The surface to be covered is a mostly helical face of an HPt domain-containing protein from Bermanella, where nonpolar side chains lie among polar and charged ones, with a few loop residues alongside. The binder is an antibody Fv, made of the variable domains of a heavy chain (HC) and a light chain (LC). All structures and binding effects here are computed predictions; nothing has been measured.

The target, possibly one domain of the full protein: MSDWPSQLPGLDINQALTQLGGKKNLYLRLMGMFMDGHAQDAEHIRAAANNQDWTSVYEINHALKGVTGNIAATDLYQLCVALDAKLKQENHDVAEELDQMPGAMAQLLESVETVKNLPAE

The starting antibody: VH: EVKLEESGGGLVQAGGSMKLSCVASGFKLKFYSMNWVRQSPEKGLEWVAEIKSERVDYATHYAESVKGRFSISRDDSRSTVYLQMNNLRAEDTGIYYCTRLEFYLIQVEDYWGQGTSVTVSS VL: DIVLTQSPASLAVSPGQRATISCRPSESVSDEDGKIYNWFQQKPGQPPKLLIYAADFLASGVPARFTGSGSGTDFSLNIHPMEEDDIAMYFCQQSGDGSQTFGGGTKLEIK

Computed backbone of the complex, before any changes:
Amino acid sequence: MSDWPSQLPGLDINQALTQLGGKKNLYLRLMGMFMDGHAQDAEHIRAAANNQDWTSVYEINHALKGVTGNIAATDLYQLCVALDAKLKQENHDVAEELDQMPGAMAQLLESVETVKNLPAE
Amino acid sequence: EVKLEESGGGLVQAGGSMKLSCVASGFKLKFYSMNWVRQSPEKGLEWVAEIKSERVDYATHYAESVKGRFSISRDDSRSTVYLQMNNLRAEDTGIYYCTRLEFYLIQVEDYWGQGTSVTVSS
Amino acid sequence: DIVLTQSPASLAVSPGQRATISCRPSESVSDEDGKIYNWFQQKPGQPPKLLIYAADFLASGVPARFTGSGSGTDFSLNIHPMEEDDIAMYFCQQSGDGSQTFGGGTKLEIK
């Protein structure tokens, strides 16, 4: 069994495992839950923003921020934090964040898939 | 300012039915899983039912003790969660809490209502 | 279903001393499903409140005198130093996909 990498593009595995007390199986489960429930959130946030449904933008981003923090998906997490900060100020000039989210999500999804195929002990 | 307010409890005869409501405010209900948890002196806290969020198709789960008798549902447009309780038994007596438990560990917060009392007379 | 056995059922502790509450799941912890073991505090007249999550992480606003620990079939909650504000019922809880179970509770009092 090979050692897990400390990081992958958009994913700080060492930070995540430190936060989870080294529990690789819990981490794999959180990643599975991310894939099942959040893989389309960048699209859903964009759609809500296009409809000027800022409450939905906030709620979808709030959940995405939590789950990306849990798995240490650092690039996407930082975009969620920036978006959250703007929304709390009622600042809807968020094109910069929304334009970057699809790319950050795609990068993360590839990295999560790589981790899910790693052997667990 | 998340708030959960339960209602609909009271006295009911064994074999009877009752419907509880939980009105949520301060958040859009459709994005969250919601639960009912009950409490009695004999059993302490006992999870009753869960209804998942819209993104997982509002999937429902039930404790074995209530399966087939209780039904959890939601009306997101009214920001309300329901618990339909049928064929009630004395052991269903307790305080029923509506809860929102965040599953995302780095942002863990829990929200509970004040509870609504259910008494099933024999 | 997993049964959570808490001990003791009741505990009285002098202020400033240590209170320890145990929770033992009925299944061995070789379970790799990522089940989460939590602790809830319920003060008199109030609904429960999350205190500890995932065995040893403090919920927001919980003071550092609360410590969660354990793995496998043995989990514990430790309170040191014990304060009057800590008079409450304490429940351990297992949370997993589609199922949750609470322990029977421990009543904590000032001695």

Residues are numbered sequentially along each chain, not by an antibody convention. In every round, a script makes one or more substitutions in the incumbent, the best design so far, and the variant is compared with it. The first incumbent is the starting antibody, which has no reliable modelled position on the target.

Round 1 changes HC Tyr104 to Lys in CDR-H3, the third heavy-chain binding loop, and the modelled interaction gets weaker. A flexible, positively charged side chain replaces an aromatic ring. Neither version docks convincingly, so no particular contact can be blamed, and Tyr stays.

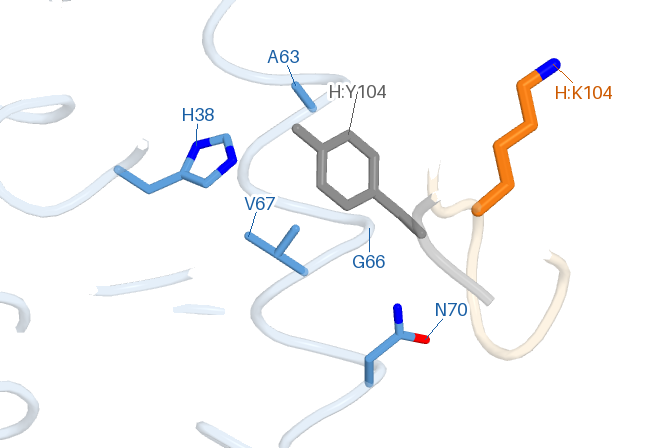
HC Tyr104 to Lys with target His38, Val67 and Asn70; in the close-ups the old side chain is gray, the new one orange and the target's residues blue. Here and below, any dashes link polar atoms that lie close in one sampled model; the text goes by what most predictions agree on, which may be fewer bonds.

In round 2, HC Arg55 to Ser, in CDR-H2, is predicted to destabilize the complex. The loop gives up a long, charged side chain for a small hydroxyl-bearing one. The binder's placement is uncertain before and after, leaving the result unexplained, and the incumbent stands.

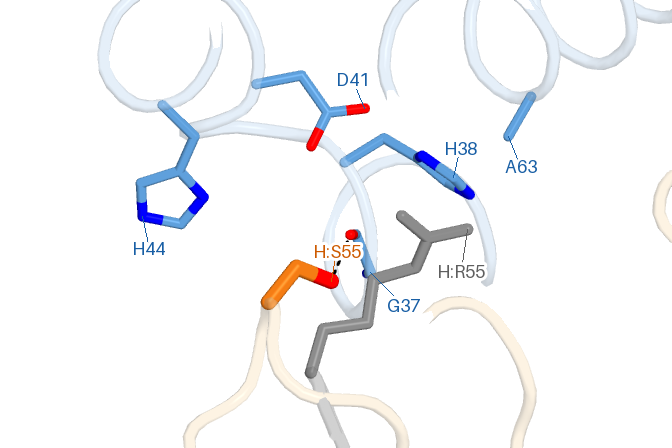
HC Arg55 to Ser with target Gly37, His38 and Asp41.

Round 3 tries HC Arg55 to Thr, and the modelled interaction again weakens. Thr resembles Ser with an added methyl group. Neither small polar residue helps in this background, though without a dependable pose we cannot say what Arg contributes. It is retained.

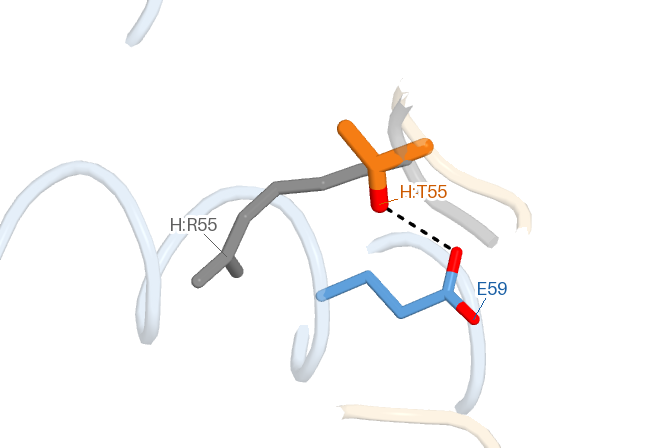
HC Arg55 to Thr with target Glu59, the old binder laid onto the new pose.

With HC Tyr104 to Val in round 4, predicted stability is about unchanged. A small, branched hydrophobic residue does as well as the ring, but the antibody still has no settled position. The starting design remains the incumbent.

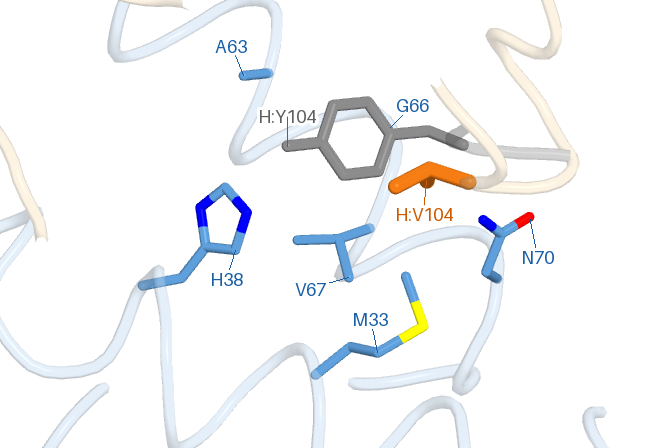
HC Tyr104 to Val with target Met33, Val67 and Asn70.

Round 5 combines HC Phe103 to Trp, HC Leu105 to Asn and HC Ile106 to Phe, all in CDR-H3. Together they are predicted to stabilize the complex, and the variant becomes the incumbent. A credible pose now appears. HC Trp103 rests against target Met33, HC Asn105 makes a backbone hydrogen bond to target Asn70, and HC Phe106 lies against target Gln19, Leu20 and Asn70.

Broad aromatic rings are well suited to covering exposed Met and Leu side chains, while a hydrogen bond can fix a loop's alignment. That is a plausible reading of the gain, but the substitutions arrive together and none can take individual credit.

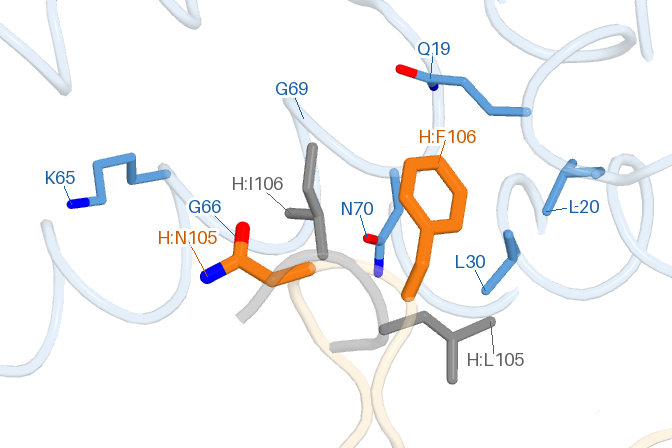
HC Ile106 to Phe and HC Leu105 to Asn with target Gln19, Leu20, Leu30 and Asn70.

Round 6 makes HC Val108 to Leu, farther along CDR-H3, and the modelled interaction gets much stronger. This variant is carried forward. Neither Val nor Leu has a persistent contact with the target, so the changes lie elsewhere: HC Phe106 extends its packing to target Ile71 and Ala72, and LC Ile36 shifts from target Arg29 to target Leu26.

Both shifts bring nonpolar groups together. We can infer that the larger Leu adjusts how the loop sits within the antibody, letting other residues fit better. A position need not touch the target to matter.

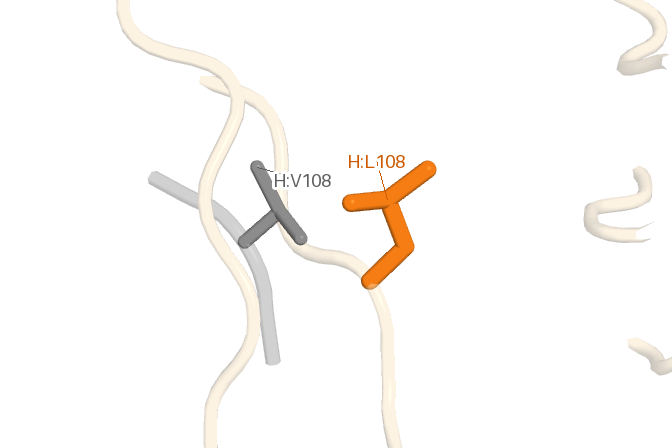
HC Val108 to Leu, with no target residue close enough to be drawn.

Round 7 brings HC Tyr104 to Gly and HC Asn105 to Ala in CDR-H3, with LC Asp33 to Asn in CDR-L1. The set is predicted to destabilize the complex greatly and is discarded. HC Gly104 gains a backbone hydrogen bond to target Asn70, which Tyr only grazed, but HC Ala105 and HC Trp103 lose the bonds those positions made to it. HC Phe106 leaves target Ile71 and Ala72, and LC Ile36 regains target Arg29. LC residue 33 has no lasting contact in either form.

Glycine's flexibility may let the loop slip out of alignment, although the effects of the three substitutions cannot be separated.

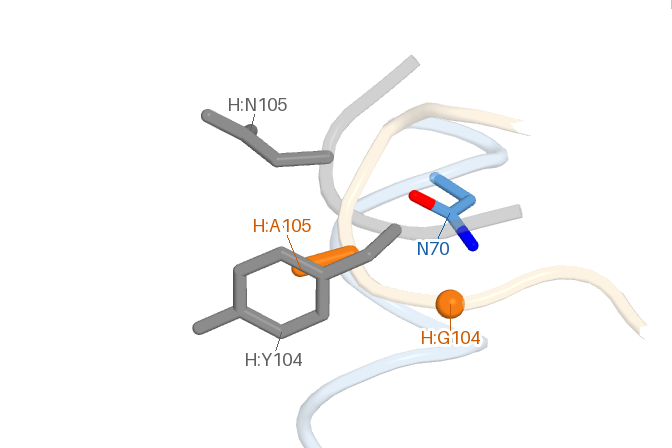
HC Tyr104 to Gly and HC Asn105 to Ala with target Asn70.

In round 8, LC Phe57 to Tyr, in CDR-L2, weakens the modelled interaction. Phe packs against target Leu20, whereas Tyr hydrogen-bonds to the backbone of target Gln19 and Gly21. HC Phe106 also picks up target Gly69. A hydroxyl must shed water to form such bonds, so they may not repay the lost hydrophobic contact. The incumbent keeps Phe.

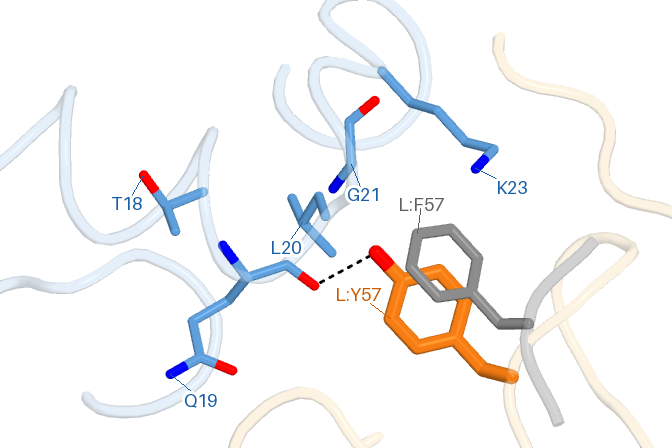
LC Phe57 to Tyr with target Gln19, Leu20 and Gly21.

LC Glu32 to His, in CDR-L1, is the substitution in round 9, and it has little effect on predicted stability. Either residue only brushes target Asn25 and Glu121, which may explain why removing the negative charge matters so little. Elsewhere, HC Arg55 gains a hydrogen bond to the backbone of target Gly37, with no net benefit. The incumbent holds.

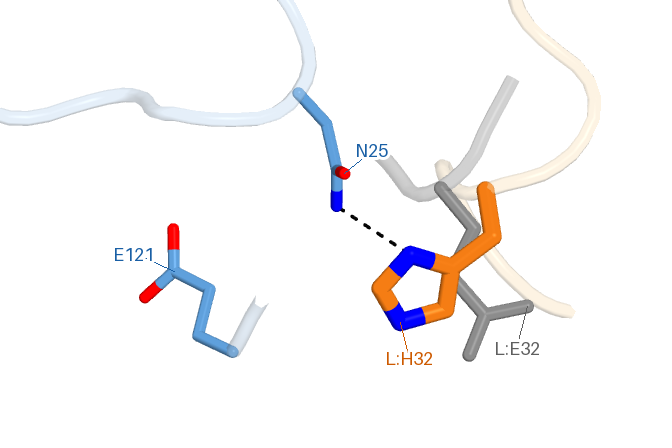
LC Glu32 to His with target Asn25 and Glu121.

Round 10 joins HC Arg55 to Ser with HC Tyr104 to Asp and HC Asn105 to Phe, and the modelled interaction becomes far weaker. In the incumbent, HC Arg55 packs against target Gly37 and His38, hydrogen-bonds to that histidine and forms a salt bridge with target Asp41. HC Tyr104 lightly touches target Asn70, and HC Asn105 bonds to it through the backbone.

The variant can no longer be placed reliably and is dropped. New charge and bulk in CDR-H3 could disturb the loop, but this round alone cannot identify the responsible substitution.

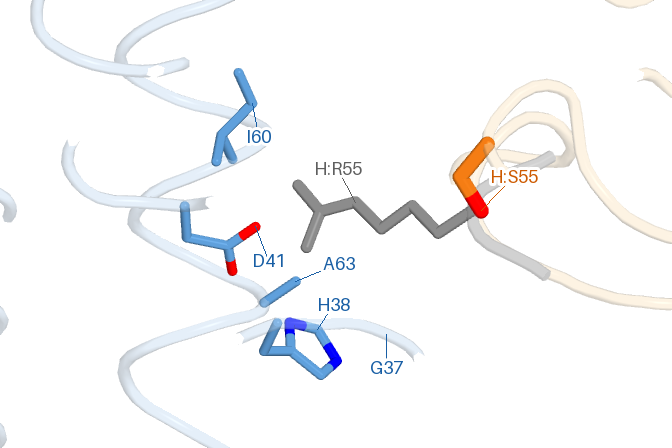
HC Arg55 to Ser with target Gly37, His38 and Asp41.

Round 11 changes HC Glu102 to His in CDR-H3, which is predicted to destabilize the complex severely. Neither side chain holds a contact with the target. However, HC Phe106 loses target Ile71 and Ala72, while LC Gly96 gains a backbone hydrogen bond to target Arg29. As with HC position 108, the effect seems indirect: Glu may support the loop shape that seats HC Phe106. It stays in place.

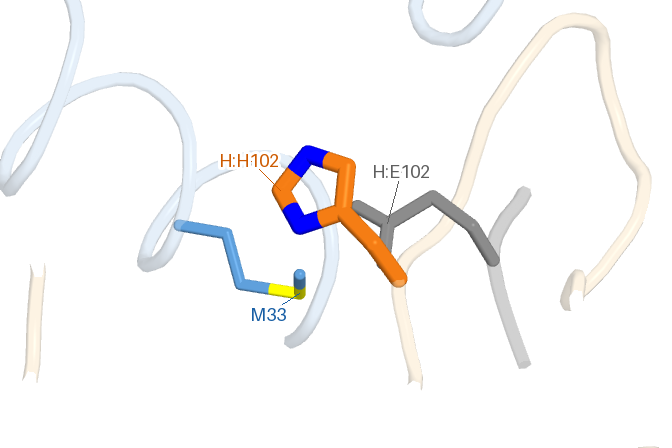
HC Glu102 to His with target Met33.

For round 12, the substitutions are HC Asn105 to Ser in CDR-H3, LC Lys35 to Arg in CDR-L1 and LC Ser95 to Gly in CDR-L3. The modelled interaction weakens sharply, and the incumbent is kept. Beforehand, HC Asn105 and LC Ser95 make backbone hydrogen bonds to target Asn70 and Arg29 respectively, and LC Lys35 just reaches that arginine. Afterwards, no trustworthy pose remains.

Side chains influence backbone shape, so even modest swaps can put backbone bonds at risk. Which swap matters here is unresolved.

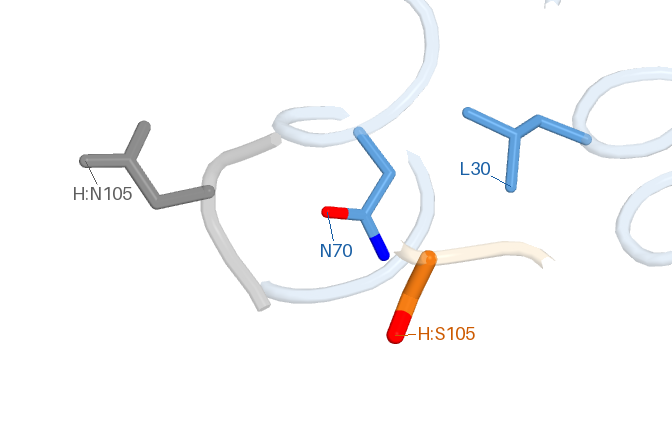
HC Asn105 to Ser with target Leu30 and Asn70, the variant laid onto the earlier design's pose.

Round 13 makes LC Asp31 to Asn in CDR-L1, leaving the modelled interaction about as strong as before. The shape is conserved and the charge removed. A backbone hydrogen bond to target Asn25 fades to a slight touch, and LC Ile36 loses target Leu26. The contacts do not explain why these losses cost so little. Asp is retained.

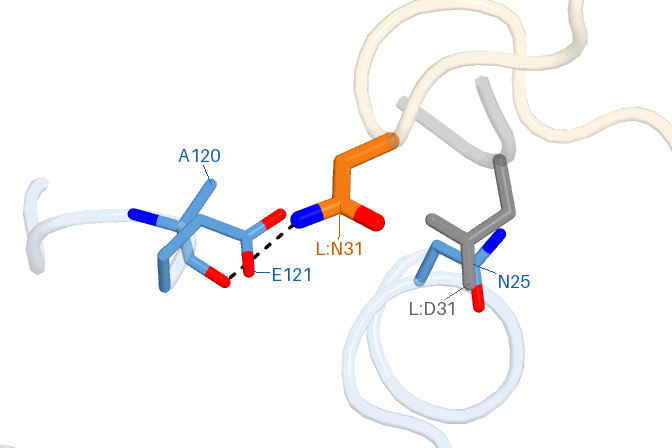
LC Asp31 to Asn with target Asn25, Ala120 and Glu121, the old binder laid onto the new pose.

Round 14 tests HC Arg55 to Ser on its own, and it is predicted to stabilize the complex, giving a new incumbent. Ser keeps the packing against target Gly37 but gives up Arg's contacts with target His38 and the salt bridge to target Asp41. Exposed salt bridges often yield little once the costs of displacing water and immobilizing a long side chain are paid, though the contacts alone do not account for the gain.

The same substitution fared worse in round 2, so its value apparently depends on the rest of the antibody, including the remodelled CDR-H3. It also suggests that the loss in round 10 involved the accompanying CDR-H3 substitutions.

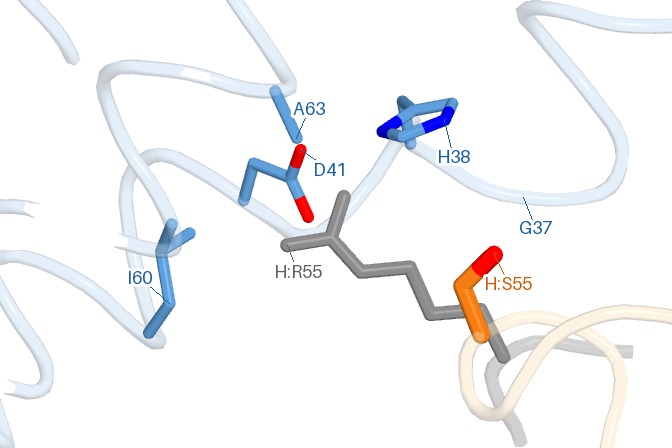
HC Arg55 to Ser with target Gly37, His38 and Asp41.

In round 15, LC Asp97 to Glu, in CDR-L3, makes no appreciable difference to predicted stability. Asp skims target Arg29, and the longer Glu makes no consistent contact. Neither acid appears to form a useful salt bridge there, and the incumbent is unchanged.

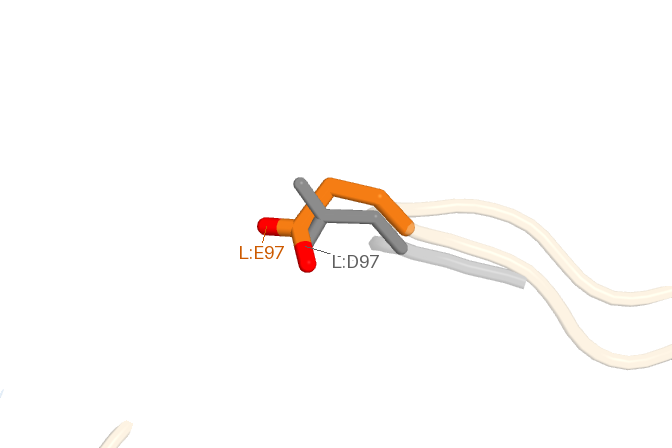
LC Asp97 to Glu, with no target residue near enough to be drawn.

The best design overall is the one from round 14, carrying HC Arg55 to Ser, Phe103 to Trp, Leu105 to Asn, Ile106 to Phe and Val108 to Leu, with the LC unaltered. Its predicted interaction is far stronger than that of the starting antibody, although confidence in the modelled interface is only moderate.

Its sequence: VH: EVKLEESGGGLVQAGGSMKLSCVASGFKLKFYSMNWVRQSPEKGLEWVAEIKSESVDYATHYAESVKGRFSISRDDSRSTVYLQMNNLRAEDTGIYYCTRLEWYNFQLEDYWGQGTSVTVSS VL: DIVLTQSPASLAVSPGQRATISCRPSESVSDEDGKIYNWFQQKPGQPPKLLIYAADFLASGVPARFTGSGSGTDFSLNIHPMEEDDIAMYFCQQSGDGSQTFGGGTKLEIK

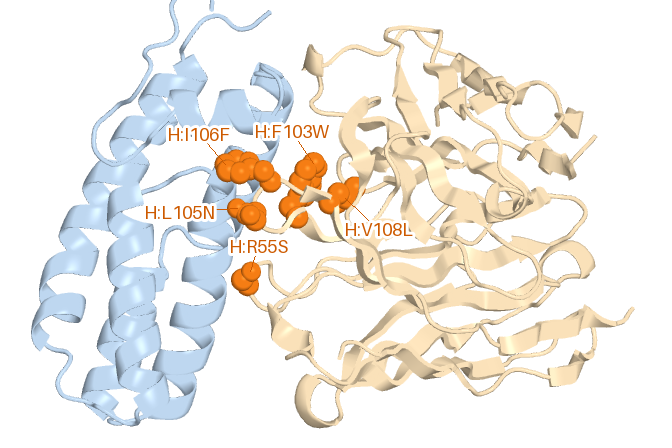
The whole final complex, with the target pale blue, the binder pale orange and the side chains that differ from the start as orange spheres.

For this target, the predictions favor an aromatic CDR-H3 spread over the nonpolar patch and aligned by backbone hydrogen bonds. HC Trp103 covers target Leu26, Leu30 and Met33, while HC Phe106 lies against target Ala16, Gln19, Leu20, Asn70, Ile71 and Ala72. Both, together with HC Asn105, bond through the backbone to target Asn70. Behind them, Glu at HC 102 and Leu at HC 108 are preferred, probably as supports for the loop.

Around this center, the models favor Phe at LC 57 against target Leu20 and, once CDR-H3 is seated, a small Ser at HC 55 beside target Gly37. LC Ile36 meets target Leu26, and the backbones of LC Gly34 and Ser95 engage target Arg29. HC Lys28 and Lys30 form salt bridges with target Glu59, HC Phe31 packs on target Glu59 and Ala63, and HC Val56 on target Asp36, though no round varies these four residues. LC positions 31, 32 and 97 tolerate the swaps tried.

The predictions argue against a hydroxyl on the ring at LC 57, His at HC 102, and changes that pull HC Phe106 away from target Ile71 and Ala72. Replacing HC Asn105 also calls for caution: every variant that does so has a much weaker modelled interaction, though each carries other substitutions too.